The site on this target, a DUF4304 domain-containing protein from Enterobacterales, poses a mixed chemical problem. Its strands and loops present acidic and basic side chains beside aromatic and aliphatic ones, so a binder must cover nonpolar surface while finding partners for the polar groups it takes out of water.

Target sequence: MYGKKIIFDKFTEFLRDLSFKKYGSLWGKVCNEYLLVLYLRKSQWANKYYLEIGGICSHDKHQDFSKKAKDIDFIISADKLVPELDSVILDSALDLEVSDDAKLERLLRELNRYLIPYLENLSTKEGVKKLYVDGNLKAAMIDARAREVLNL

The starting design is a 72-residue helical minibinder: MTDEEVQRKVDEVVKRFFEGLPDQWSVDDDAVREELDAYIRAHPNATDREYLLYLLDRFFADQDILPALLRQ

A model of the two together, with the target as the first chain:
């Protein structure tokens, strides 16, 4: 059985190079309208994680965004956001029963190659709108606050 | 399972998923249906409860809705 610590450490390293900060089980980057987050969510079914991308729009009176996963206002699985990702490697690299160093390194190479342009678009309101219009957010769960803040 | 049987199952389970979805949340109906269609074809012997649990696991992160929907 592969260790979750190895997975989380590798994601922290990868995302630090992209200016994300770690907040427990999520990594966040402040954008003008929200906190852009990546989240490794534990499945309720199996000993695996889902890689999800989303945003937290709620903040306190000092404009500090919440860093709690329960406050995520929109969320989409990485394989639904980024059609170029190999969903087989995404699933297997994050499944603790079958993952290994090679699968995790391959997943990180795929993320480096294909995910970064989507994160760049998600960092601006205009980019979010473009992804929405183009259908890349079709499988996203979106709440009323996110629709208002992001004008969706 | 025939395509017709899969479609009927998708209709039934997706209806339950959206009936339990809190009013402030939205997701594209076709995206949910496509996800469930694929899952049913891979798991034809699963129960309706297992299909609904799958959708909740795939689409909801850390939401308090899950226990209420599973009680049905």
């Amino acid at each position: 059985m592969y260790g979750k610590k190895i997975i989380f450490d590798k994601f922290t390293e990868f995302l630090r190079d992209l200016s994300f900060k770690k907040y427990g089980s999520l990594w966040g980057k402040v954008c003008n309208e929200y906190l852009l987050v990546l989240y490794l969510r534990k499945s309720q079914w199996a000993n695996k994680y889902y890689l999800e991308i989303g945003g937290i729009c709620s903040h306190d009176k000092h404009q500090d965004f919440s860093k709690k996963a329960k406050d995520i206002d929109f969320i989409i699985s990485a394989d639904k956001l980024v059609p170029e990702l190999d969903s087989v490697i995404l699933d297997s690299a994050l499944d603790l029963e079958v993952s290994d160093d090679a699968k995790l390194e391959r997943l990180l190479r795929e993320l480096n190659r294909y995910l970064i342009p989507y994160l760049e678009n998600l960092s601006t309101k205009e980019g979010v709108k473009k992804l929405y219009v183009d259908g890349n957010l079709k499988a996203a769960m979106i709440d009323a606050r996110a629709r208002e803040v992001l004008n969706l | 399972m025939t395509d017709e049987e899969v479609q009927r199952k998708v209709d039934e389970v997706v209806k339950r998923f959206f009936e339990g979805l809190p009013d402030q949340w939205s997701v594209d109906d076709d995206a949910v249906r496509e996800e469930l269609d694929a899952y049913i074809r891979a798991h034809p012997n699963a129960t309706d409860r297992e299909y609904l649990l799958y959708l909740l696991d795939r689409f909801f992160a850390d939401q308090d809705i899950l226990p209420a929907l599973l009680r049905q």

All structures here are computed, and each mutation's effect is inferred from a prediction model's score for the interface, not measured. Mutations are always in the binder, and each variant is built on, and compared with, the running best.

## Variant 1: positions 21 and 53

Leu21Trp with Leu53Tyr is disfavored by the calculation. Loop residue 21 goes from grazing the target's Met141 to resting against it. In helix 3, Tyr53 still meets the target's Trp45 but lacks leucine's backbone hydrogen bond to it, and binder Val27 leaves target Ala140. The larger rings may shift the fit.

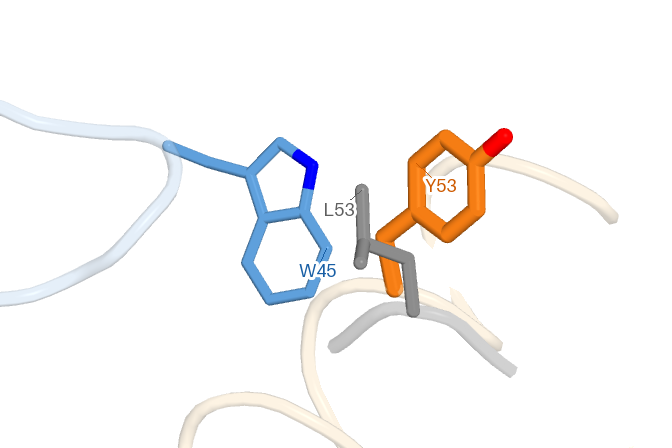
Leu53Tyr beside target Trp45, with the old side chain gray, the new one orange and the target blue. Each close-up shows one of several predicted models, with close polar atoms joined by dashes; the text follows the consensus of the predictions, so the two can differ.

## Variant 2: positions 35 and 59

The pair Glu35Gln and Phe59Ile is far inferior by the score, and the model cannot place the binder reliably. Glu35, in helix 2, originally forms a salt bridge with the target's Lys80, while Phe59, in helix 3, lies against its Met141. Losing the charge, the flat ring or both could be responsible.

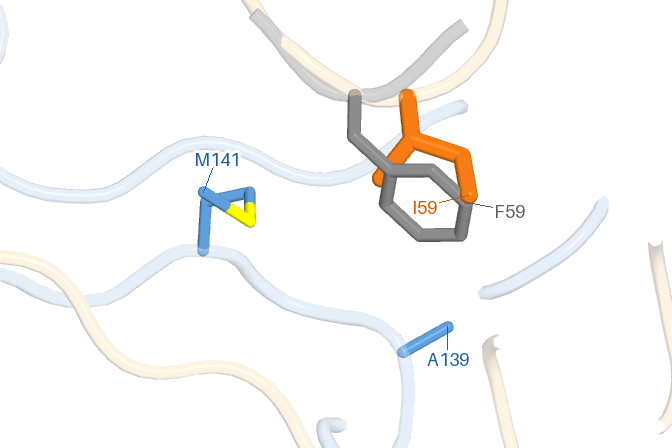
Phe59Ile with target Ala139 and Met141.

## Variant 3: positions 58 and 62

The calculation disfavors Arg58Met with Asp62Ser. Methionine preserves helix 3's contact with the target's Tyr50, but gives up arginine's salt bridge to Asp79 and hydrogen bonds to Ser77 and Arg41. In the next loop, Ser62 loses aspartate's hydrogen bond to target Tyr39. These uncompensated polar losses plausibly account for the decline.

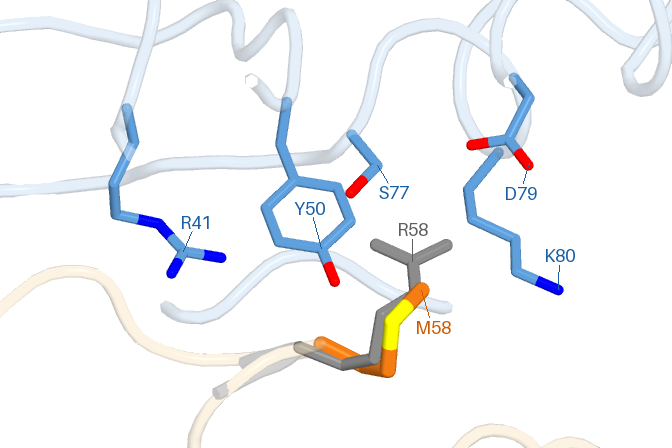
Arg58Met among target Arg41, Tyr50, Ser77, Asp79 and Lys80.

## Variant 4: positions 57 and 58

Asp57Trp with Arg58His is strongly disfavored, leaving no dependable binding geometry. The original Asp57, in helix 3, pairs with the target's Arg41 and hydrogen-bonds to Ser43, Tyr50 and the Gln44 backbone. A bulky indole seems ill suited to this polar niche, and histidine is shorter and usually less charged than the arginine it replaces.

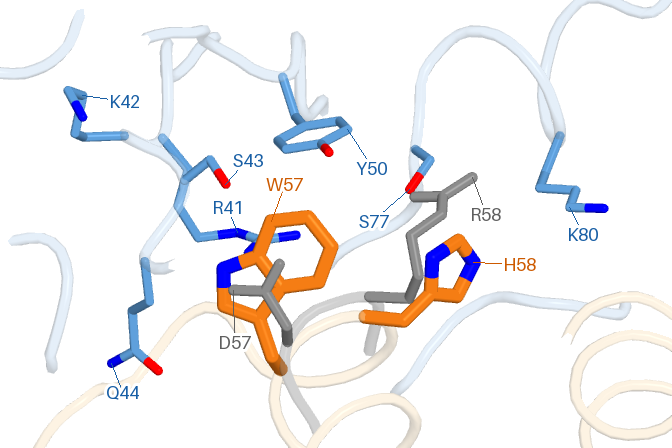
Asp57Trp and Arg58His near target Arg41, Ser43, Gln44, Tyr50 and Ser77.

## Variant 5: positions 53, 54, 58 and 61

Together, Leu53Asn, Tyr54Asn, Arg58Tyr and Ala61Val leave the score essentially unchanged. Asn53 still touches the target's Trp45, position 54 remains off the interface, and Val61 loses alanine's contact with target Arg41. Tyr58 forfeits the salt bridge but lies against the target's Tyr50, Ser77 and Lys80, so broader packing may substitute for charge pairing. The running best stands.

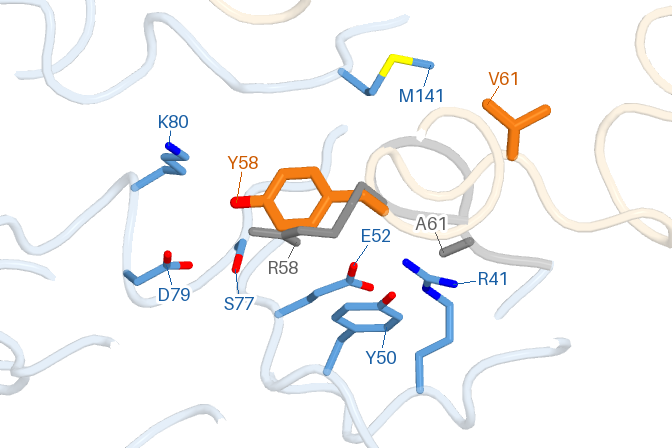
Arg58Tyr and Ala61Val with target residues including Arg41, Tyr50, Ser77 and Lys80.

## Variant 6: positions 31 and 60

By the score, Ala31Asn with Phe60Tyr is much inferior, and the binder's placement becomes uncertain. Ala31, in helix 2, normally sits against the target's Lys138 and Ala139, and loop residue Phe60 against its Met141. Both mutations add bulk and polarity at close contacts, and either might disrupt them.

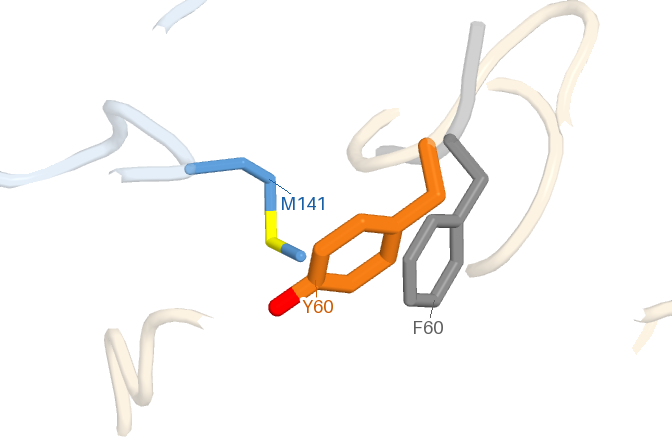
Phe60Tyr near target Met141, with the variant overlaid on the earlier design's pose.

## Variant 7: positions 24 and 66

Gln24Gly with Leu66Tyr is favored by the calculation and becomes the running best. Gly24 retains the loop's main-chain hydrogen bond to the target's Ala144, which needs no side chain. In helix 4, Leu66 only brushes target Gln44, and Tyr66 makes no lasting contact. Glycine may ease the loop's conformation, but the contacts do not explain the gain.

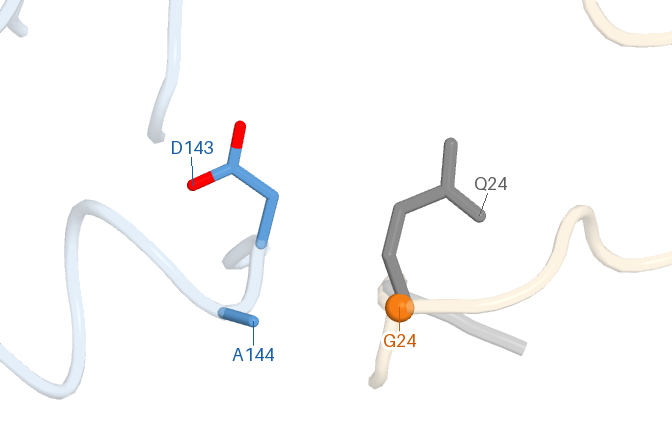
Gln24Gly beside target Asp143 and Ala144.

## Variant 8: positions 27, 35, 53 and 59

The combination of Val27Ile, Glu35Ala, Leu53Phe and Phe59Trp is heavily disfavored. Loop residue Ile27 keeps the target's Met141 but loses Ala139, and Ala35 cannot form the Lys80 salt bridge. Phe53 still meets target Trp45, while Trp59 stays on Met141 and adds a hydrogen bond to the Ala139 backbone. As in variant 2, Glu35 and Phe59 change together, so their roles remain entangled.

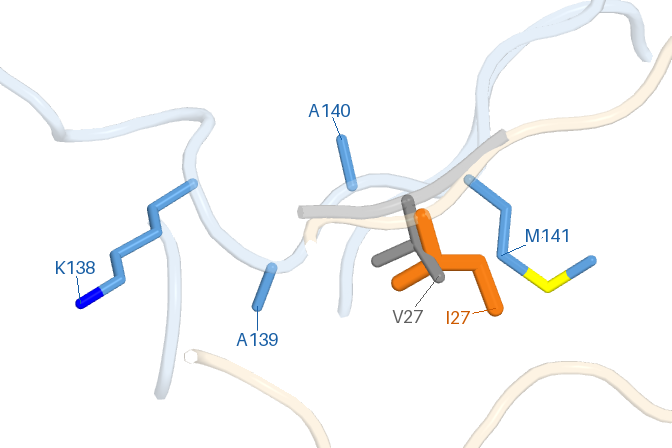
Val27Ile against target Lys138, Ala139, Ala140 and Met141.

## Variant 9: positions 35 and 52

Glu35Asp with Leu52Val is inferior by the score. The salt bridge to the target's Lys80 survives, binder Ala61 gains contact with target Tyr39, and position 52 stays off the interface. The contacts offer no clear cause, though the shorter acid could strain its pairing, or β-branched valine could destabilize helix 3.

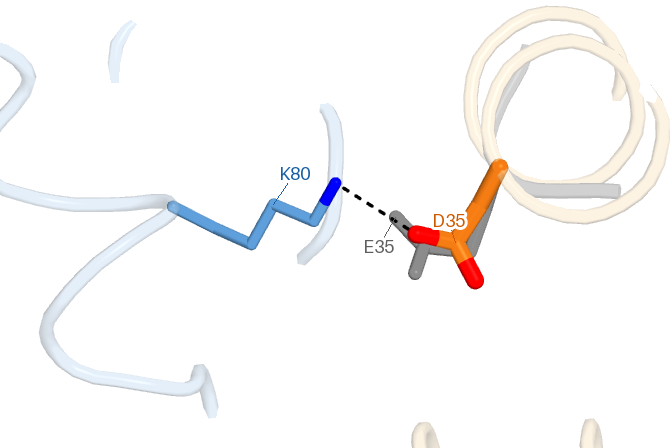
Glu35Asp facing target Lys80.

## Variant 10: positions 28 and 66

The calculation disfavors Asp28Gly with Tyr66Arg. Loop residue 28 trades packing against the target's Lys138 for a main-chain hydrogen bond to it. Arg66 gains a hydrogen bond to target Gln44 but brings positive charge close to Arg41. Repulsion there, or removing an acid beside the lysine, may outweigh the new bonds.

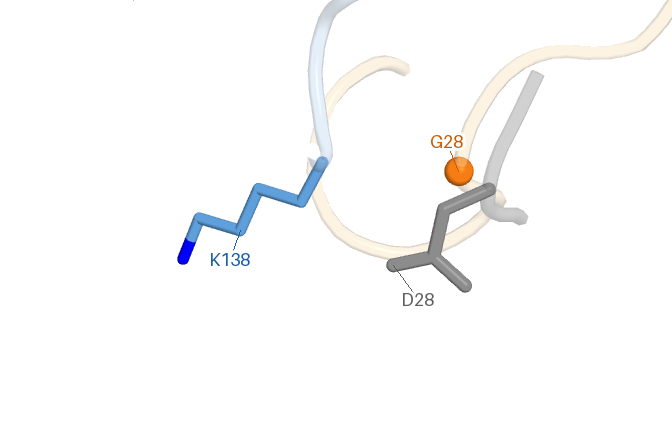
Asp28Gly next to target Lys138.

## Variant 11: positions 28, 34, 57 and 58

Combining Asp28His, Glu34Met, Asp57Thr and Arg58Asp gives a design far inferior by the score, with no trustworthy pose. Glu34 has no steady target contact beforehand, but the other mutations remove acids beside the target's Lys138 and Arg41 and reverse the charge facing its Asp79. Electrostatic mismatch is a likely cause.

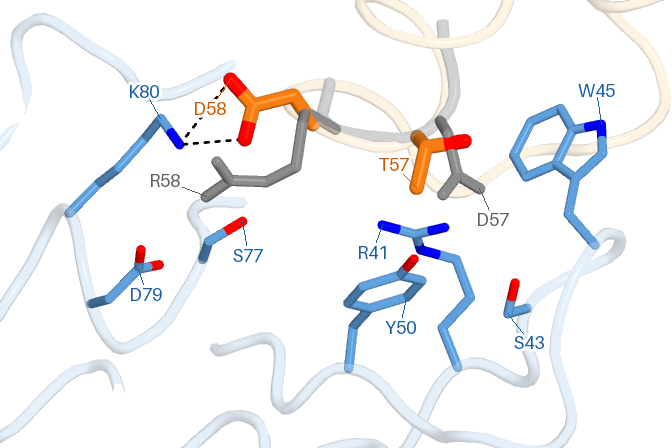
Asp57Thr and Arg58Asp with target residues including Arg41, Ser43, Tyr50 and Asp79.

## Variant 12: positions 57 and 66

Asp57Ile with Tyr66Phe is disfavored. Isoleucine keeps the backbone hydrogen bond to the target's Arg41 and the packing on Trp45 and Tyr50, but loses the salt bridge and the other hydrogen bonds. Binder Arg58 also leaves Tyr50. Since Phe66 merely skims target Gln44, the missing carboxylate is the likelier cause.

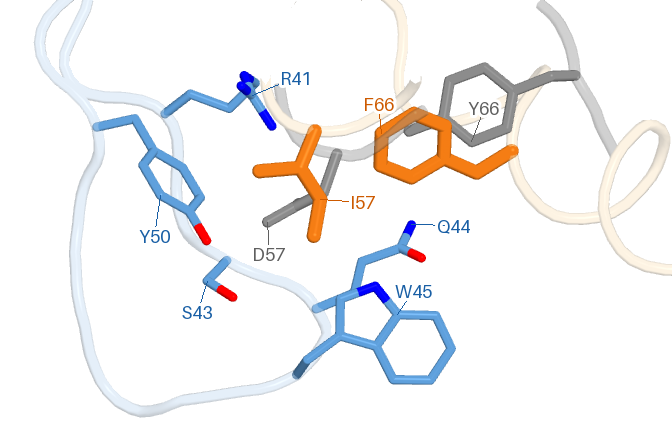
Asp57Ile and Tyr66Phe near target Arg41, Ser43, Gln44, Trp45 and Tyr50.

## Variant 13: positions 50, 60, 61 and 63

Glu50Gln, Phe60Ala, Ala61Val and Gln63Pro are together superior by the score, and all are carried forward. Ala60 leaves the target's Met141 to nestle against Arg41 and Ile75, while Val61 lightly touches Met141. Pro63, in helix 4, keeps contact with target Gln44 without glutamine's hydrogen bond, and Gln50 stays off the interface. Binder Trp25 gains a hydrogen bond to target Asp143. The loop may seat better, though no single mutation can be credited.

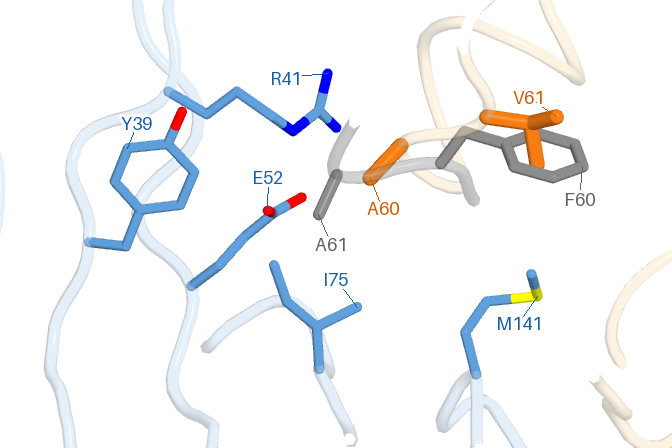
Phe60Ala and Ala61Val among target Tyr39, Arg41, Glu52, Ile75 and Met141.

## Variant 14: positions 31 and 59

Ala31Ser with Phe59Leu is sharply disfavored by the calculation. Ser31 adds a hydrogen bond to the target's Lys138 backbone, and Leu59 still touches Met141. Elsewhere, binder Gln50 reaches target Trp45, but the Trp25 bond to Asp143, the Arg58 bond to Arg41 and the Asp57 packing on Gln44 disappear. These small substitutions apparently shift the wider interface.

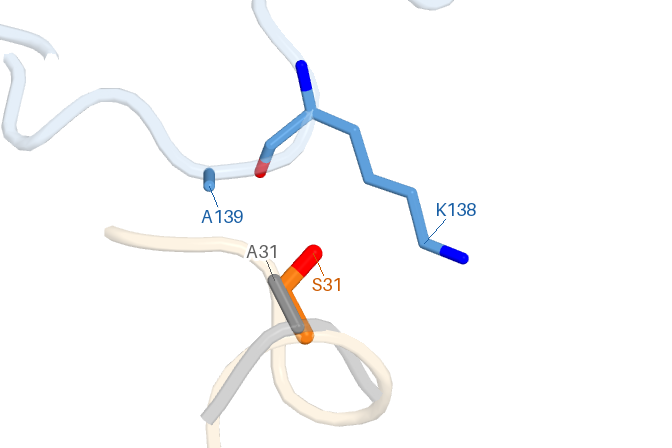
Ala31Ser beside target Lys138 and Ala139.

## Variant 15: positions 56 and 63

With Leu56Asn and Pro63Ala the score is about level, and neither is kept. Position 56, in helix 3, has no steady target contact either way. Binder residues 57 and 63 lose packing on the target's Gln44, and Ala60 leaves Ile75, while binder Ile65 gains Tyr39. These peripheral contacts seem exchangeable.

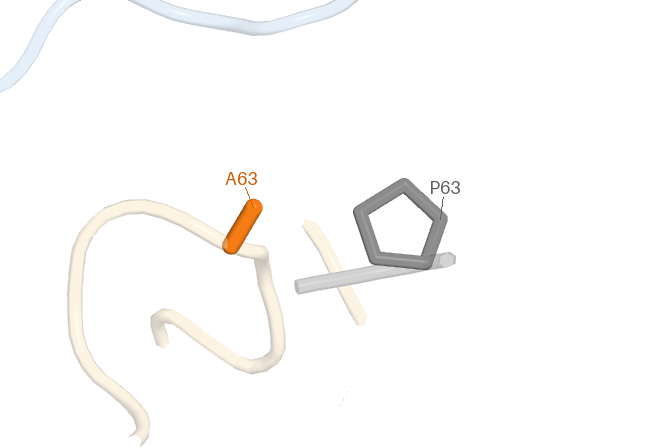
Pro63Ala, with the old binder overlaid on the new pose and no target residue near enough to draw.

## Variant 16: positions 26 and 65

The calculation favors Ser26Thr with Ile65Val, making this the running best. Threonine preserves serine's hydrogen bonds to the target's Ile142 backbone and Arg147, and its β-branching may steady an extended loop along that strand. Position 65 has no steady target contact, and binder Trp25 loses its bond to Asp143, so no added contact explains the improvement.

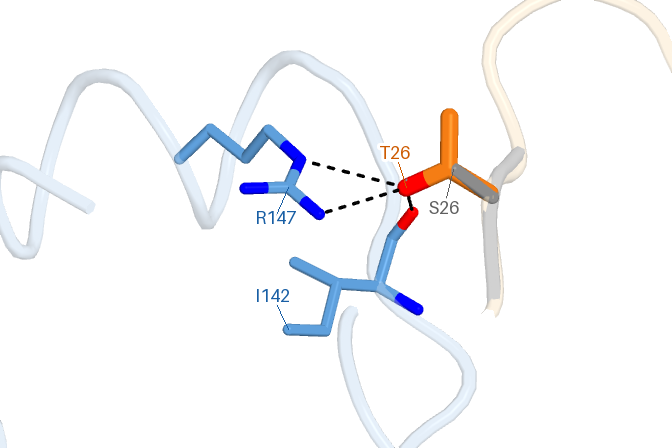
Ser26Thr with target Ile142 and Arg147.

## Variant 17: positions 10 and 46

Val10Ala with Ala46Leu is inferior by the score. Neither position, in helix 1 and a loop respectively, holds a contact with the target before or after. Any effect presumably passes through the binder's own fold.

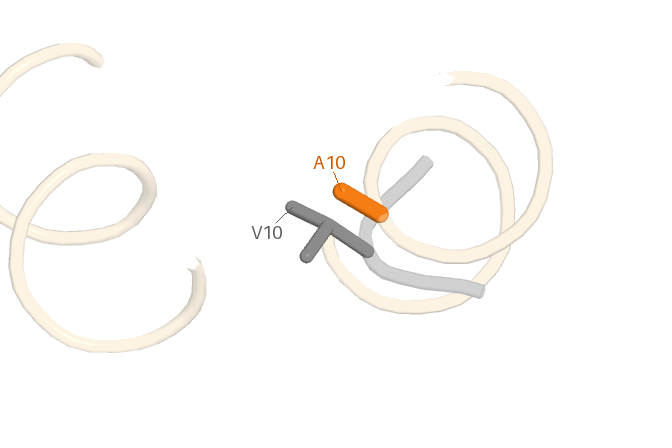
Val10Ala, with no target residue close enough to show.

## Variant 18: positions 30 and 34

Asp30Asn with Glu34Pro is disfavored. Residue 30 still just reaches the target's Lys138, but Pro34 abandons the salt bridge that Glu34 now makes with it. Binder Arg58 loses its bond to target Ser77, although it and Phe59 gain contacts with Lys80. Lost charge, or proline distorting helix 2, could explain the decline.

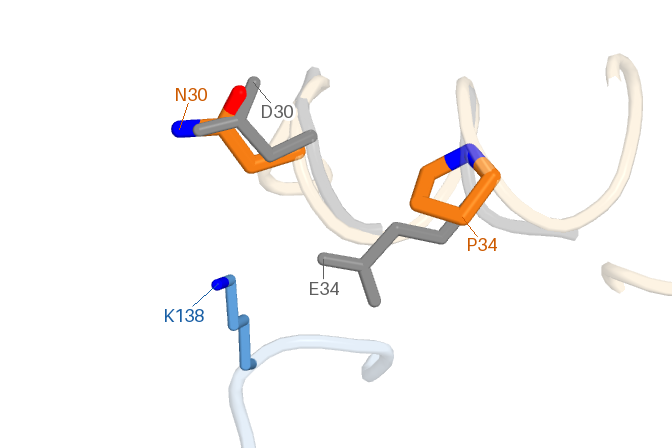
Asp30Asn and Glu34Pro near target Lys138.

## Variant 19: positions 60 and 61

The score rates Ala60Pro with Val61Gly as inferior. Pro60 stays against the target's Arg41 but leaves Ile75, and Gly61, like valine, only grazes Met141. Because variant 15 tolerates losing the Ile75 contact, altered loop geometry may matter more.

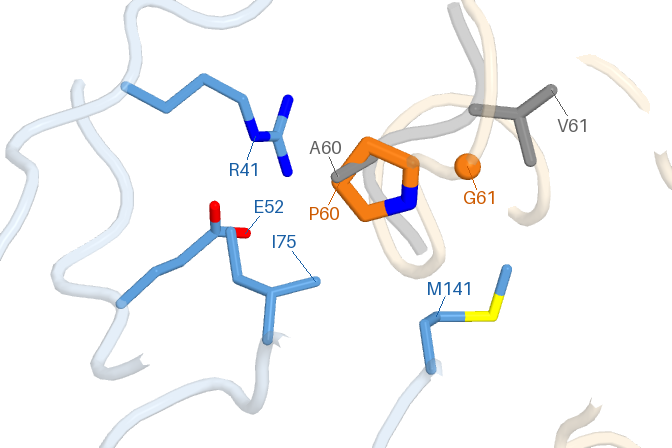
Ala60Pro and Val61Gly among target Arg41, Glu52, Ile75 and Met141.

## What the target asks of a binder

The best design is variant 16, carrying Gln24Gly, Ser26Thr, Glu50Gln, Phe60Ala, Ala61Val, Gln63Pro, Ile65Val and Leu66Tyr. It is far superior to the start by the score, and its interface is predicted with confidence.

Final sequence: MTDEEVQRKVDEVVKRFFEGLPDGWTVDDDAVREELDAYIRAHPNATDRQYLLYLLDRFAVDPDVYPALLRQ

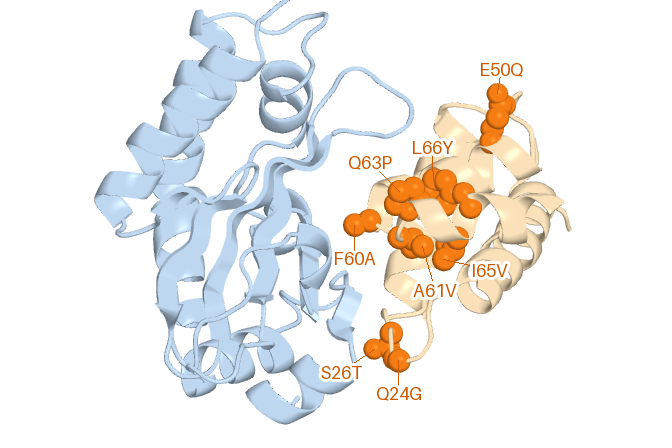
The final complex, with the target pale blue, the binder pale orange and side chains changed from the start as orange spheres.

The predictions favor a binder loop running along target residues 138–144, with main-chain hydrogen bonds from Gly24 and Thr26 and a hydroxyl at 26 for the target's Arg147. The binder's nonpolar Leu21, Trp25, Val27 and Phe59 gather around target Met141, with small side chains at 31 and 60 and Leu53 against target Trp45.

Among charges, they favor binder Asp57 at the target's Arg41, Ser43 and Tyr50, and glutamates at 34 and 35 facing Lys138 and Lys80. Binder Arg58 suits the target's Tyr50 and Asp79, although tyrosine is tolerated in one combination.

Because mutations come in groups, the cautions are inferences. The predictions argue against replacing Asp57, Glu35, Phe59 or Ala31, putting an acid opposite target Asp79 or a cation beside target Arg41, and introducing proline into helix 2. A new hydrogen bond alone does not ensure a better predicted interface.